Researcher: The target is an anti-sigma factor antagonist from a Rhodospirillaceae bacterium: MEMNLEEVGSISRFILNGKLDAKGAEQIELRFTAAVSGRTKVAIDLAAVDYISSIGIRILVVAGKTVARRGGKLVMFSASETVAKILMAAGVTDFLPLLEDWAAASQSFA

The starting design is an 87-residue minibinder: MEKYKKQVKEYIEILKSAPKNELSELALKALEELDKAFDTGEPIDIELANKAFDLVRDPGSPYSTDPKFKDQREAAILAFKVSLKFD

Here is the predicted structure of the unmutated complex.
């Protein structure tokens, strides 16, 4: 699992690549948590994410709560059908929006 | 939260009358911890809910698609969803 951060205007785009499972979460958790804690407009790019486990979901939920406590918003976008079904089944999409693409994600902050 | 309390209790009863397997045991234990936590406010062992959810969503698992495990899958998913509210 790799993570890259791209600043696009006022939005912080977190590009995740690989499997966000227990091992993948361990590999990025420290960097991801630190980078999210200082930001208020966070967009998680899931286009290159093959799978997400229970631990991966909890990392995203905790990040979303952290951003919300600062008055900000965390959204997710471009999930594969497999990852989208997992996120919807977990009920995460009720409070972390899952959007179709970058255009929708960037508009959600307008 | 009151809605989840009712659903948790309903699935506990469903699983108690269902055949025992790895998924039903994990899901039942997770739901029972949640049921207690609604009243006590004590910490829950999220590992139970995590493992149950991962068994349900693992495409290589027999539990992910077989219709005979539908109730156990729903119970595991409920346990995980509710556990996220306690985080």
């Amino acid at each position: 699992m790799e993570m890259n951060l791209e600043e696009v205007g006022s939005i912080s785009r977190f590009i995740l690549n690989g499997k966000l499972d227990a091992k993948g979460a361990e590999q990025i958790e420290l960097r991801f948590t630190a980078a999210v804690s200082g930001r208020t407009k966070v967009a998680i790019d899931l286009a290159a994410v093959d799978y997400i486990s229970s631990i991966g979901i909890r990392i995203l939920v905790v990040a979303g709560k952290t951003v919300a406590r600062r008055g900000g918003k965390l959204v997710m976008f471009s999930a594969s059908e497999t990852v989208a079904k997992i996120l919807m089944a977990a009920g995460v999409t009720d409070f972390l929006p899952l959007l179709e693409d970058w255009a929708a994600a960037s508009q959600s902050f307008a | 939260m009151e809605k989840y309390k009712k659903q948790v209790k309903e699935y506990i009863e469903i699983l108690k009358s269902a055949p025992k397997n790895e998924l039903s045991e994990l899901a039942l234990k997770a739901l029972e911890e949640l049921d207690k936590a609604f009243d006590t406010g004590e910490p829950i062992d999220i590992e139970l809910a995590n493992k149950a959810f991962d068994l349900v969503r693992d495409p290589g698992s027999p539990y992910s698609t077989d219709p005979k495990f539908k109730d156990q899958r729903e119970a595991a998913i409920l346990a995980f969803k509710v556990s996220l509210k306690f985080d």

How does it sit on the target?

Modeller: Every structure and binding effect here comes from computation, with nothing measured. The binder presents its third and fourth helices. Its F53 and F80 lie against target S54, I57 and A90, and its L84 rests on target R58 and V61. Binder D54 hydrogen-bonds to target S54. Target R58 also makes hydrogen bonds with binder N50 and S83 and a salt bridge with the binder's last residue, D87.

Researcher: Is the design with I46→T, P59→Y, L84→Q and D87→Q a stronger binder than the start?

Modeller: No, it is predicted to be weaker. Binder Q84 keeps the contact with target V61 but loses R58, and the salt bridge from binder position 87 becomes a hydrogen bond. In the binder's loops, T46 still meets target R58, while Y59 only grazes the target. The looser hold on R58 may matter, but no single mutation can be blamed.

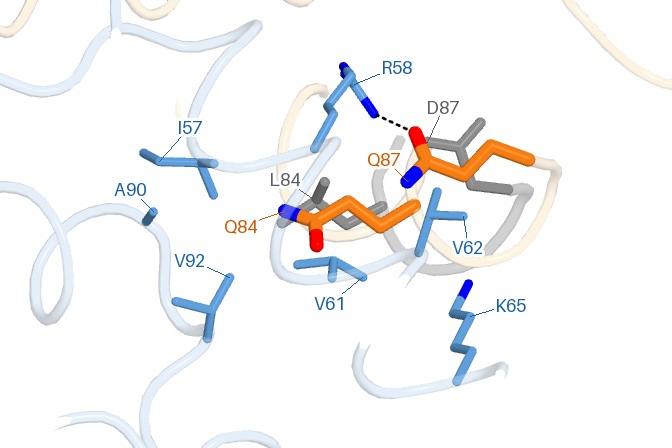
L84→Q and D87→Q near target R58, V61 and K65, with old side chains gray, new ones orange and target residues blue. Dashes in these pictures mark polar contacts in a single prediction; the text goes by what most predictions agree on, which may be fewer bonds.

Researcher: Explain briefly how F80→D changes binding.

Modeller: It sharply erodes predicted binding. From the binder's fourth helix, F80 covers target S54, I57, R58 and A90, and with aspartate no reliable bound structure emerges. A short, charged side chain probably cannot replace a ring on this largely nonpolar patch.

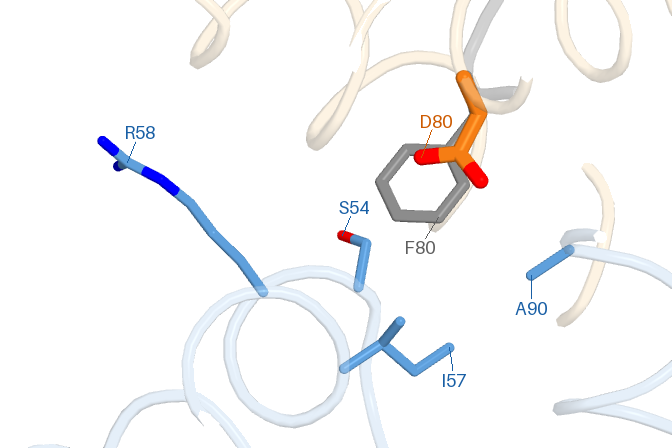
F80→D beside target S54, I57, R58 and A90.

Researcher: Does binding get worse or better with N50→Q, F80→W, L84→V and K85→P?

Modeller: Much worse, the predictions say. Binder N50, F80 and L84 all touch target R58 beforehand, but the variant's placement is too uncertain to read new contacts. Binder K85 has no lasting contact, though proline could distort the end of its helix. The effects cannot be separated.

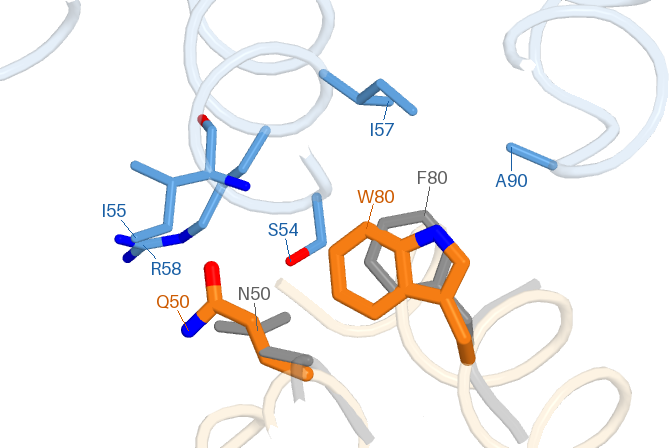
F80→W and N50→Q near target S54, I57, R58 and A90.

Researcher: Is I77→V worth synthesizing if I want tighter binding?

Modeller: Probably not; computed binding looks unchanged. At this spot on the binder's fourth helix, both side chains merely brush target A89, so there seems little to lose by trimming.

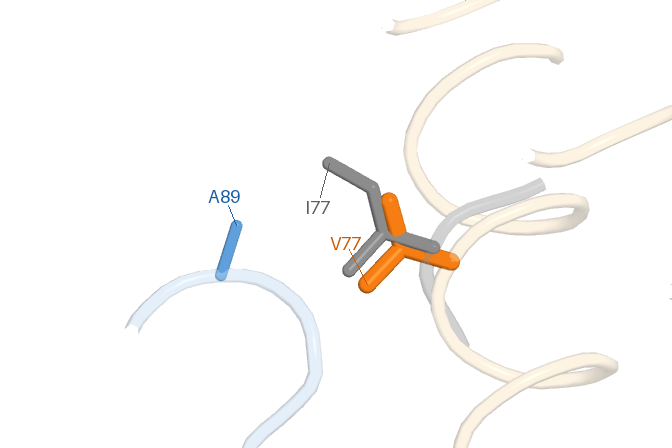
I77→V beside target A89.

Researcher: Is F53→L an improvement over the best design so far?

Modeller: No, it is a predicted step backward. F53, on the binder's third helix, nestles among target S54, I57, I86 and A90, and the leucine design cannot be placed with confidence. Leucine is also hydrophobic, so the ring's size and flat shape probably count.

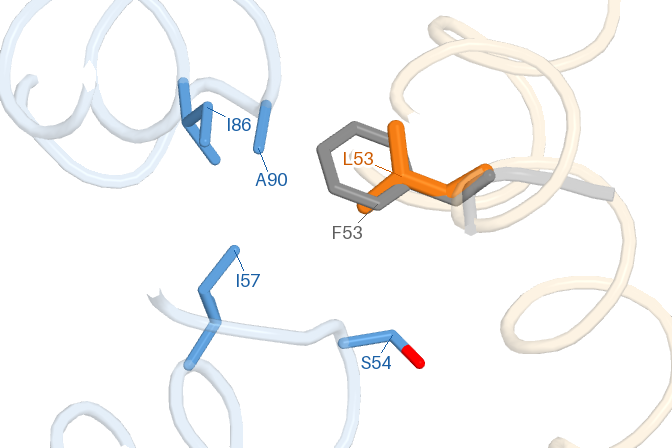
F53→L among target S54, I57, I86 and A90.

Researcher: Does I77→H make a stronger binder?

Modeller: Yes, it is predicted to be stronger, and it replaces the start as the best design so far. Histidine settles against target A89, which isoleucine hardly reaches, and binder F53 and R57 gain contact with A89 too. The flat ring may help the binder close around that small methyl group.

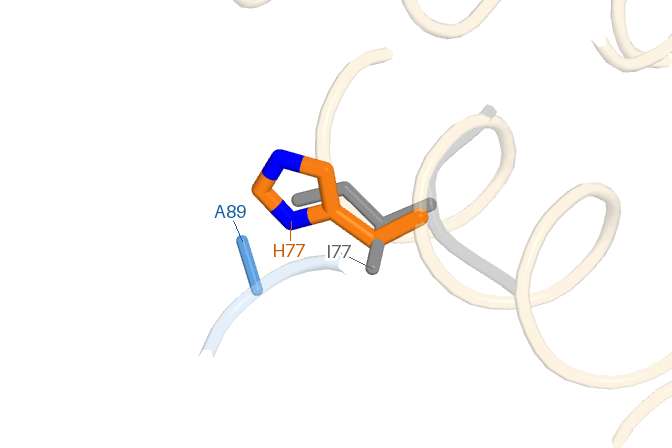
I77→H beside target A89.

Researcher: How do D54→N, R57→E, H77→L and K81→R together change binding?

Modeller: They greatly erode modelled binding. Binder N54 retains hydrogen bonds to target S54 but fits less closely, and binder E57 and F53 no longer press on target A89. Binder L77 and R81 keep their predecessors' contacts. Loosening around target S54 and A89 is a plausible cause, though no mutation is isolated.

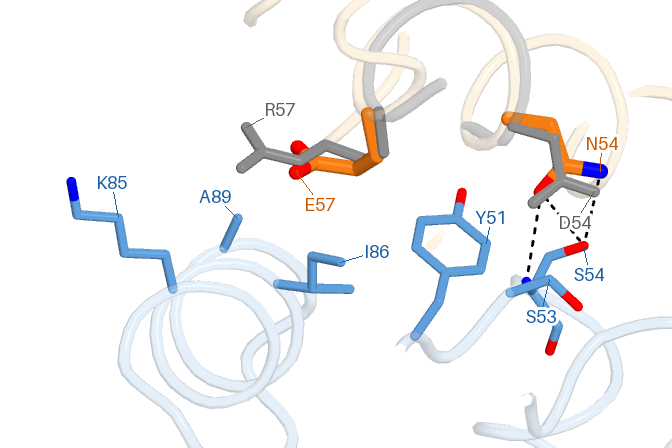
D54→N and R57→E near target S54, I86 and A89.

Researcher: Can you tell me whether binding gets worse or better with F53→Y?

Modeller: Far worse, as computed. Binder F53 now touches target S54, I57, I86, A89 and A90, whereas the tyrosine design has no dependable bound arrangement. The added hydroxyl probably lacks room or a hydrogen-bond partner. Taken with leucine, this suggests a close fit to phenylalanine.

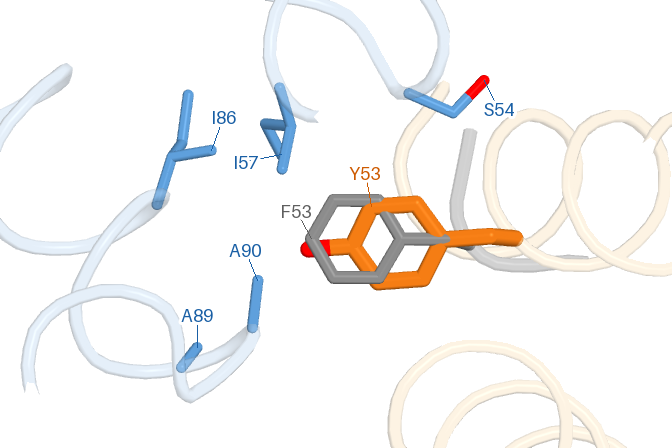
F53→Y among target S54, I57, I86, A89 and A90.

Researcher: Would F80→T be worth making for tighter binding?

Modeller: No, it is expected to bind worse. Threonine reaches only target A90, giving up S54, I57 and R58, and binder R57 slips off target A89. Like aspartate, it seems too small to span the patch.

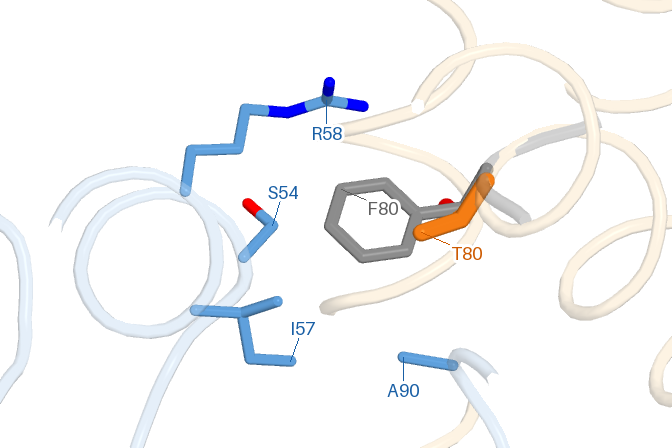
F80→T beside target S54, I57, R58 and A90.

Researcher: Do K85→Y and D87→Q improve on the best design so far?

Modeller: Yes, they are a predicted improvement, and both carry forward. Where lysine has no lasting contact, binder Y85 hydrogen-bonds to target D94 and leans on F95, which binder L84 now touches too. In the preceding best model, binder D87 only skims target K65. Its replacement hydrogen-bonds to target R58, lies along R58 and V62, and bonds to K65 through its own backbone. Either mutation could contribute.

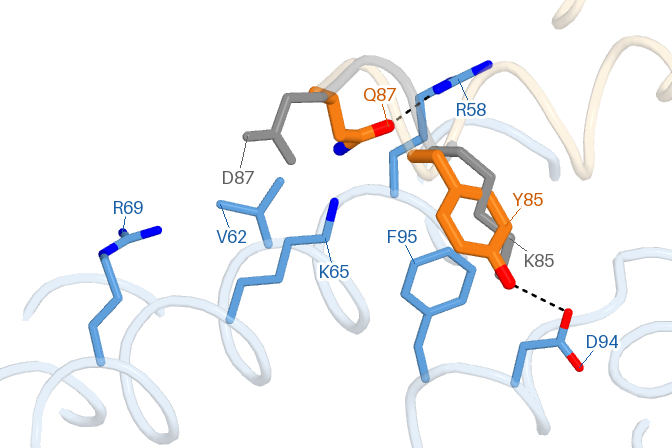
D87→Q and K85→Y near target R58, V62, K65, D94 and F95.

Researcher: Is the design with I46→K and R57→M a stronger binder?

Modeller: No, it is predicted to be equivalent, so it is not kept. Binder K46 lies against target R58 as isoleucine does. On the third helix, binder M57 keeps target A89, adds I86 and makes a backbone hydrogen bond to Y51, yet these extra contacts bring no evident gain.

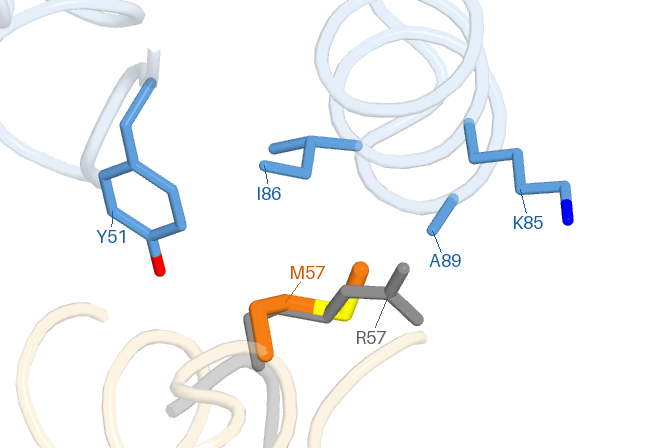
R57→M near target Y51, I86 and A89.

Researcher: What do I46→L, N50→S, F80→W and S83→Y do to binding?

Modeller: They erode it severely in the prediction. Binder L46 and Y83 still engage target R58, but binder positions 50, 80 and 84 all lose it. Binder H77 also leaves target A89. The bulkier tryptophan and tyrosine may shift the fit, although neither is tested alone.

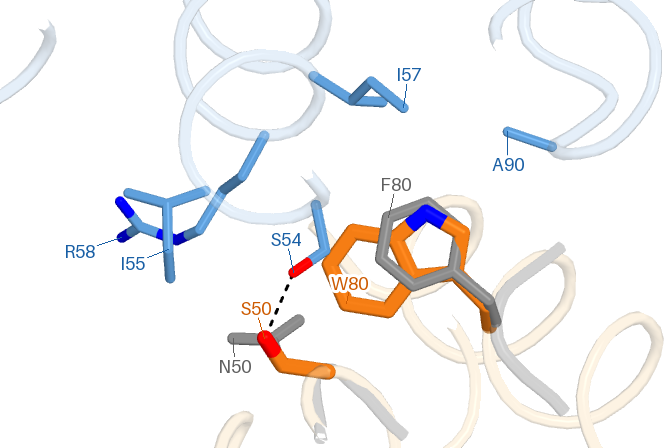
F80→W and N50→S near target S54, I57, R58 and A90.

Researcher: Is binding worse or better with H77→R and Q87→A?

Modeller: It is expected to be much worse. Binder R77 scarcely reaches target A89, and binder A87 loses the hydrogen bonds to target R58 and K65. Binder F53 also loses target I57. Flexible arginine may sit less snugly than a ring, and alanine has no polar side chain, so both could share the cost.

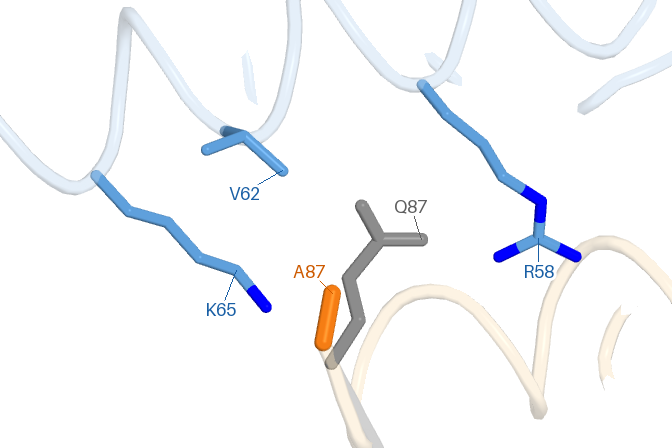
Q87→A near target R58, V62 and K65.

Researcher: For tighter binding, is the design with M1→P, I46→K, L48→Y and R57→M worth synthesizing?

Modeller: Yes, likely worth it: predicted binding improves, and all four carry forward. Binder K46 stays against target R58, binder M57 adds target I86 to A89, and binder Q87 gains a hydrogen bond to the backbone of target R58. But I46→K and R57→M make no difference as a pair, which points to P1 or Y48, perhaps in combination with them. Neither steadily touches the target, so the contacts do not explain their part.

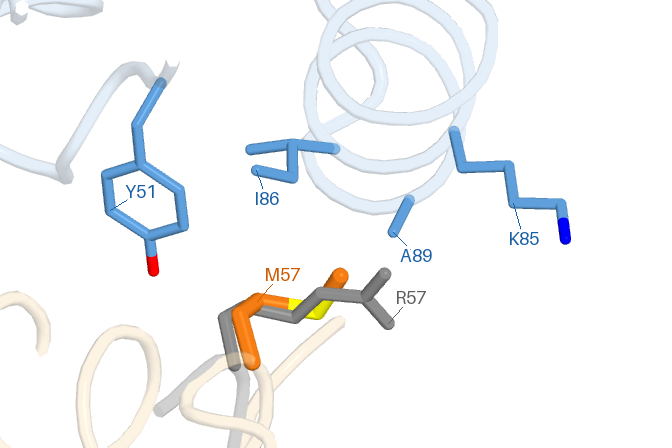
R57→M near target Y51, I86 and A89.

Researcher: Is I14→V an improvement over that design?

Modeller: No, it is modelled as on par. This position is on the binder's first helix, and neither side chain has a lasting target contact.

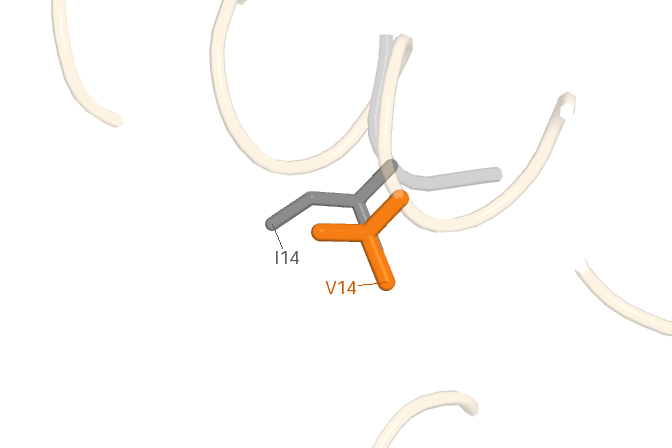
I14→V, with no target residue close enough to draw.

Researcher: Does L15→A give a stronger binder than the best design so far?

Modeller: No, an equivalent one by prediction. This first-helix position is also off the interface before and after. Binder K81 picks up contact with target A90, to no apparent benefit.

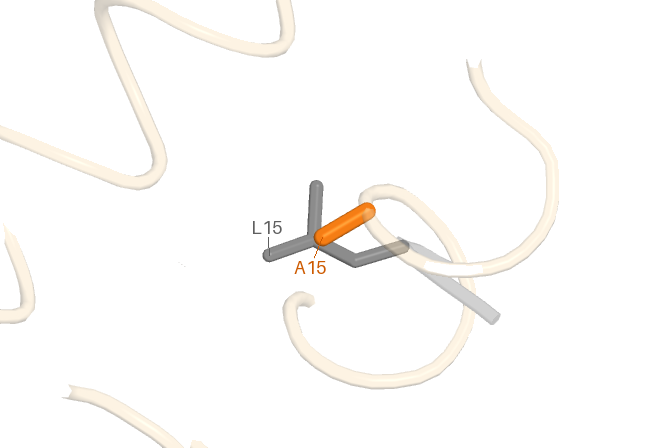
L15→A, with no target residue near enough to show.

Researcher: How does Q72→A change binding?

Modeller: It leaves computed binding about as it is. Neither residue at this fourth-helix position engages the target. Elsewhere, binder N50 gains a backbone hydrogen bond to target S54, while binder H77 loses target A89 and binder Q87 loses its hydrogen bonds to target R58. Individual contacts can evidently shift without changing the outcome.

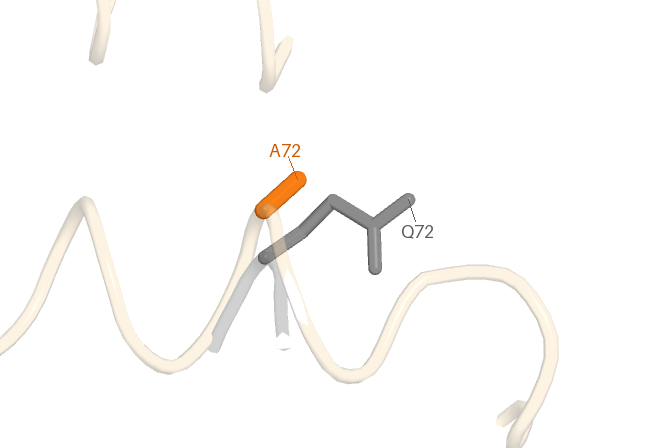
Q72→A, with no target residue in drawing range.

Researcher: Do S17→K and Q87→D make binding worse or better?

Modeller: Most likely neither, on these predictions. Binder position 17 stays off the interface. Binder D87 trades glutamine's hydrogen bonds to target R58 for a salt bridge, keeping V62 but losing K65. That hints that Y85 drives the earlier gain from K85→Y and D87→Q, without proving it.

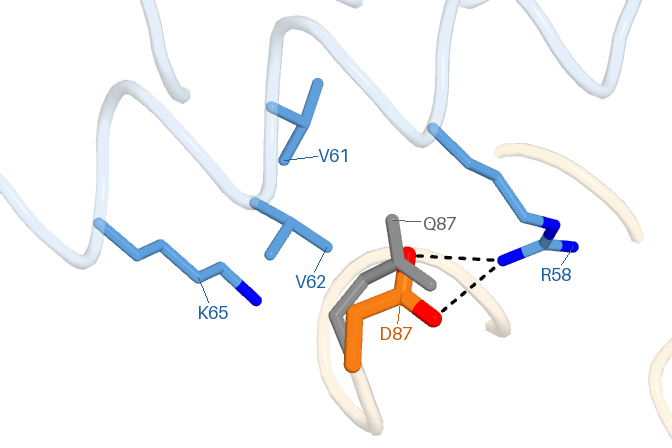
Q87→D near target R58, V61, V62 and K65.

Researcher: Are D54→R, F80→M, K81→I and L84→F an improvement?

Modeller: No, they are a large predicted step backward. Beforehand, binder D54 bonds to target S54, binder K81 touches target G91, and binder F80 and L84 cover the surface around target I57 and R58. The variant has no trustworthy placement, so I can only infer that these changes in charge and shape together spoil the fit.

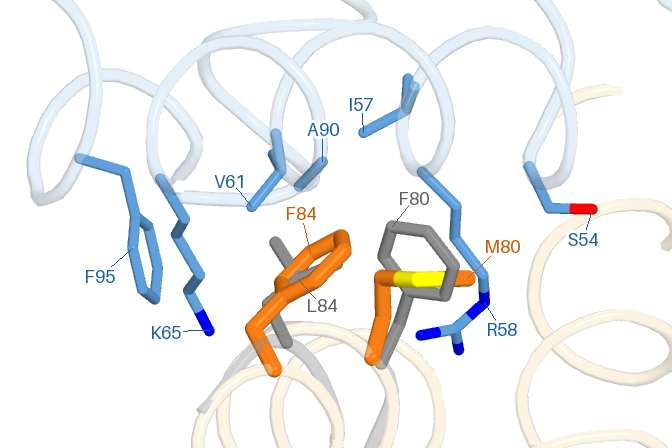
L84→F and F80→M, laid onto the earlier design's pose, near target I57, R58, V61 and F95.

Researcher: Which design comes out best overall?

Modeller: The one carrying M1→P, I46→K, L48→Y, R57→M, I77→H, K85→Y and D87→Q. It is predicted to bind far better than the start, with a confidently modelled interface: PEKYKKQVKEYIEILKSAPKNELSELALKALEELDKAFDTGEPIDKEYANKAFDLVMDPGSPYSTDPKFKDQREAAHLAFKVSLYFQ

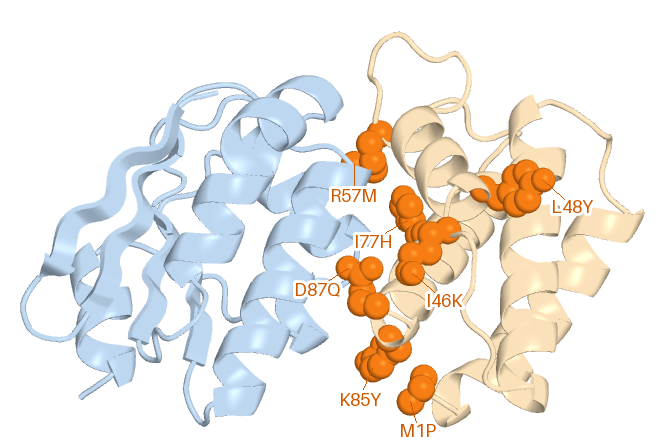
The whole final complex, with the target pale blue, the binder pale orange and side chains that differ from the start as orange spheres.

Researcher: So what does this target want from a binder?

Modeller: The predictions favor phenylalanines at binder positions 53 and 80, over the patch around target I57 and A90, and histidine at binder 77 against target A89. Single mutations support those choices.

With evidence only from combined mutations, they also favor binder L84 and Y85 as nonpolar cover for target F95, binder D54 hydrogen-bonding to target S54, and polar partners for target R58: binder N50, S83 and either glutamine or aspartate at 87. Binder position 46 accepts isoleucine or lysine, and 57 accepts arginine or methionine.

They argue against leucine or tyrosine at binder 53, small polar residues at 80, and combinations that loosen the hold on target R58 or A89.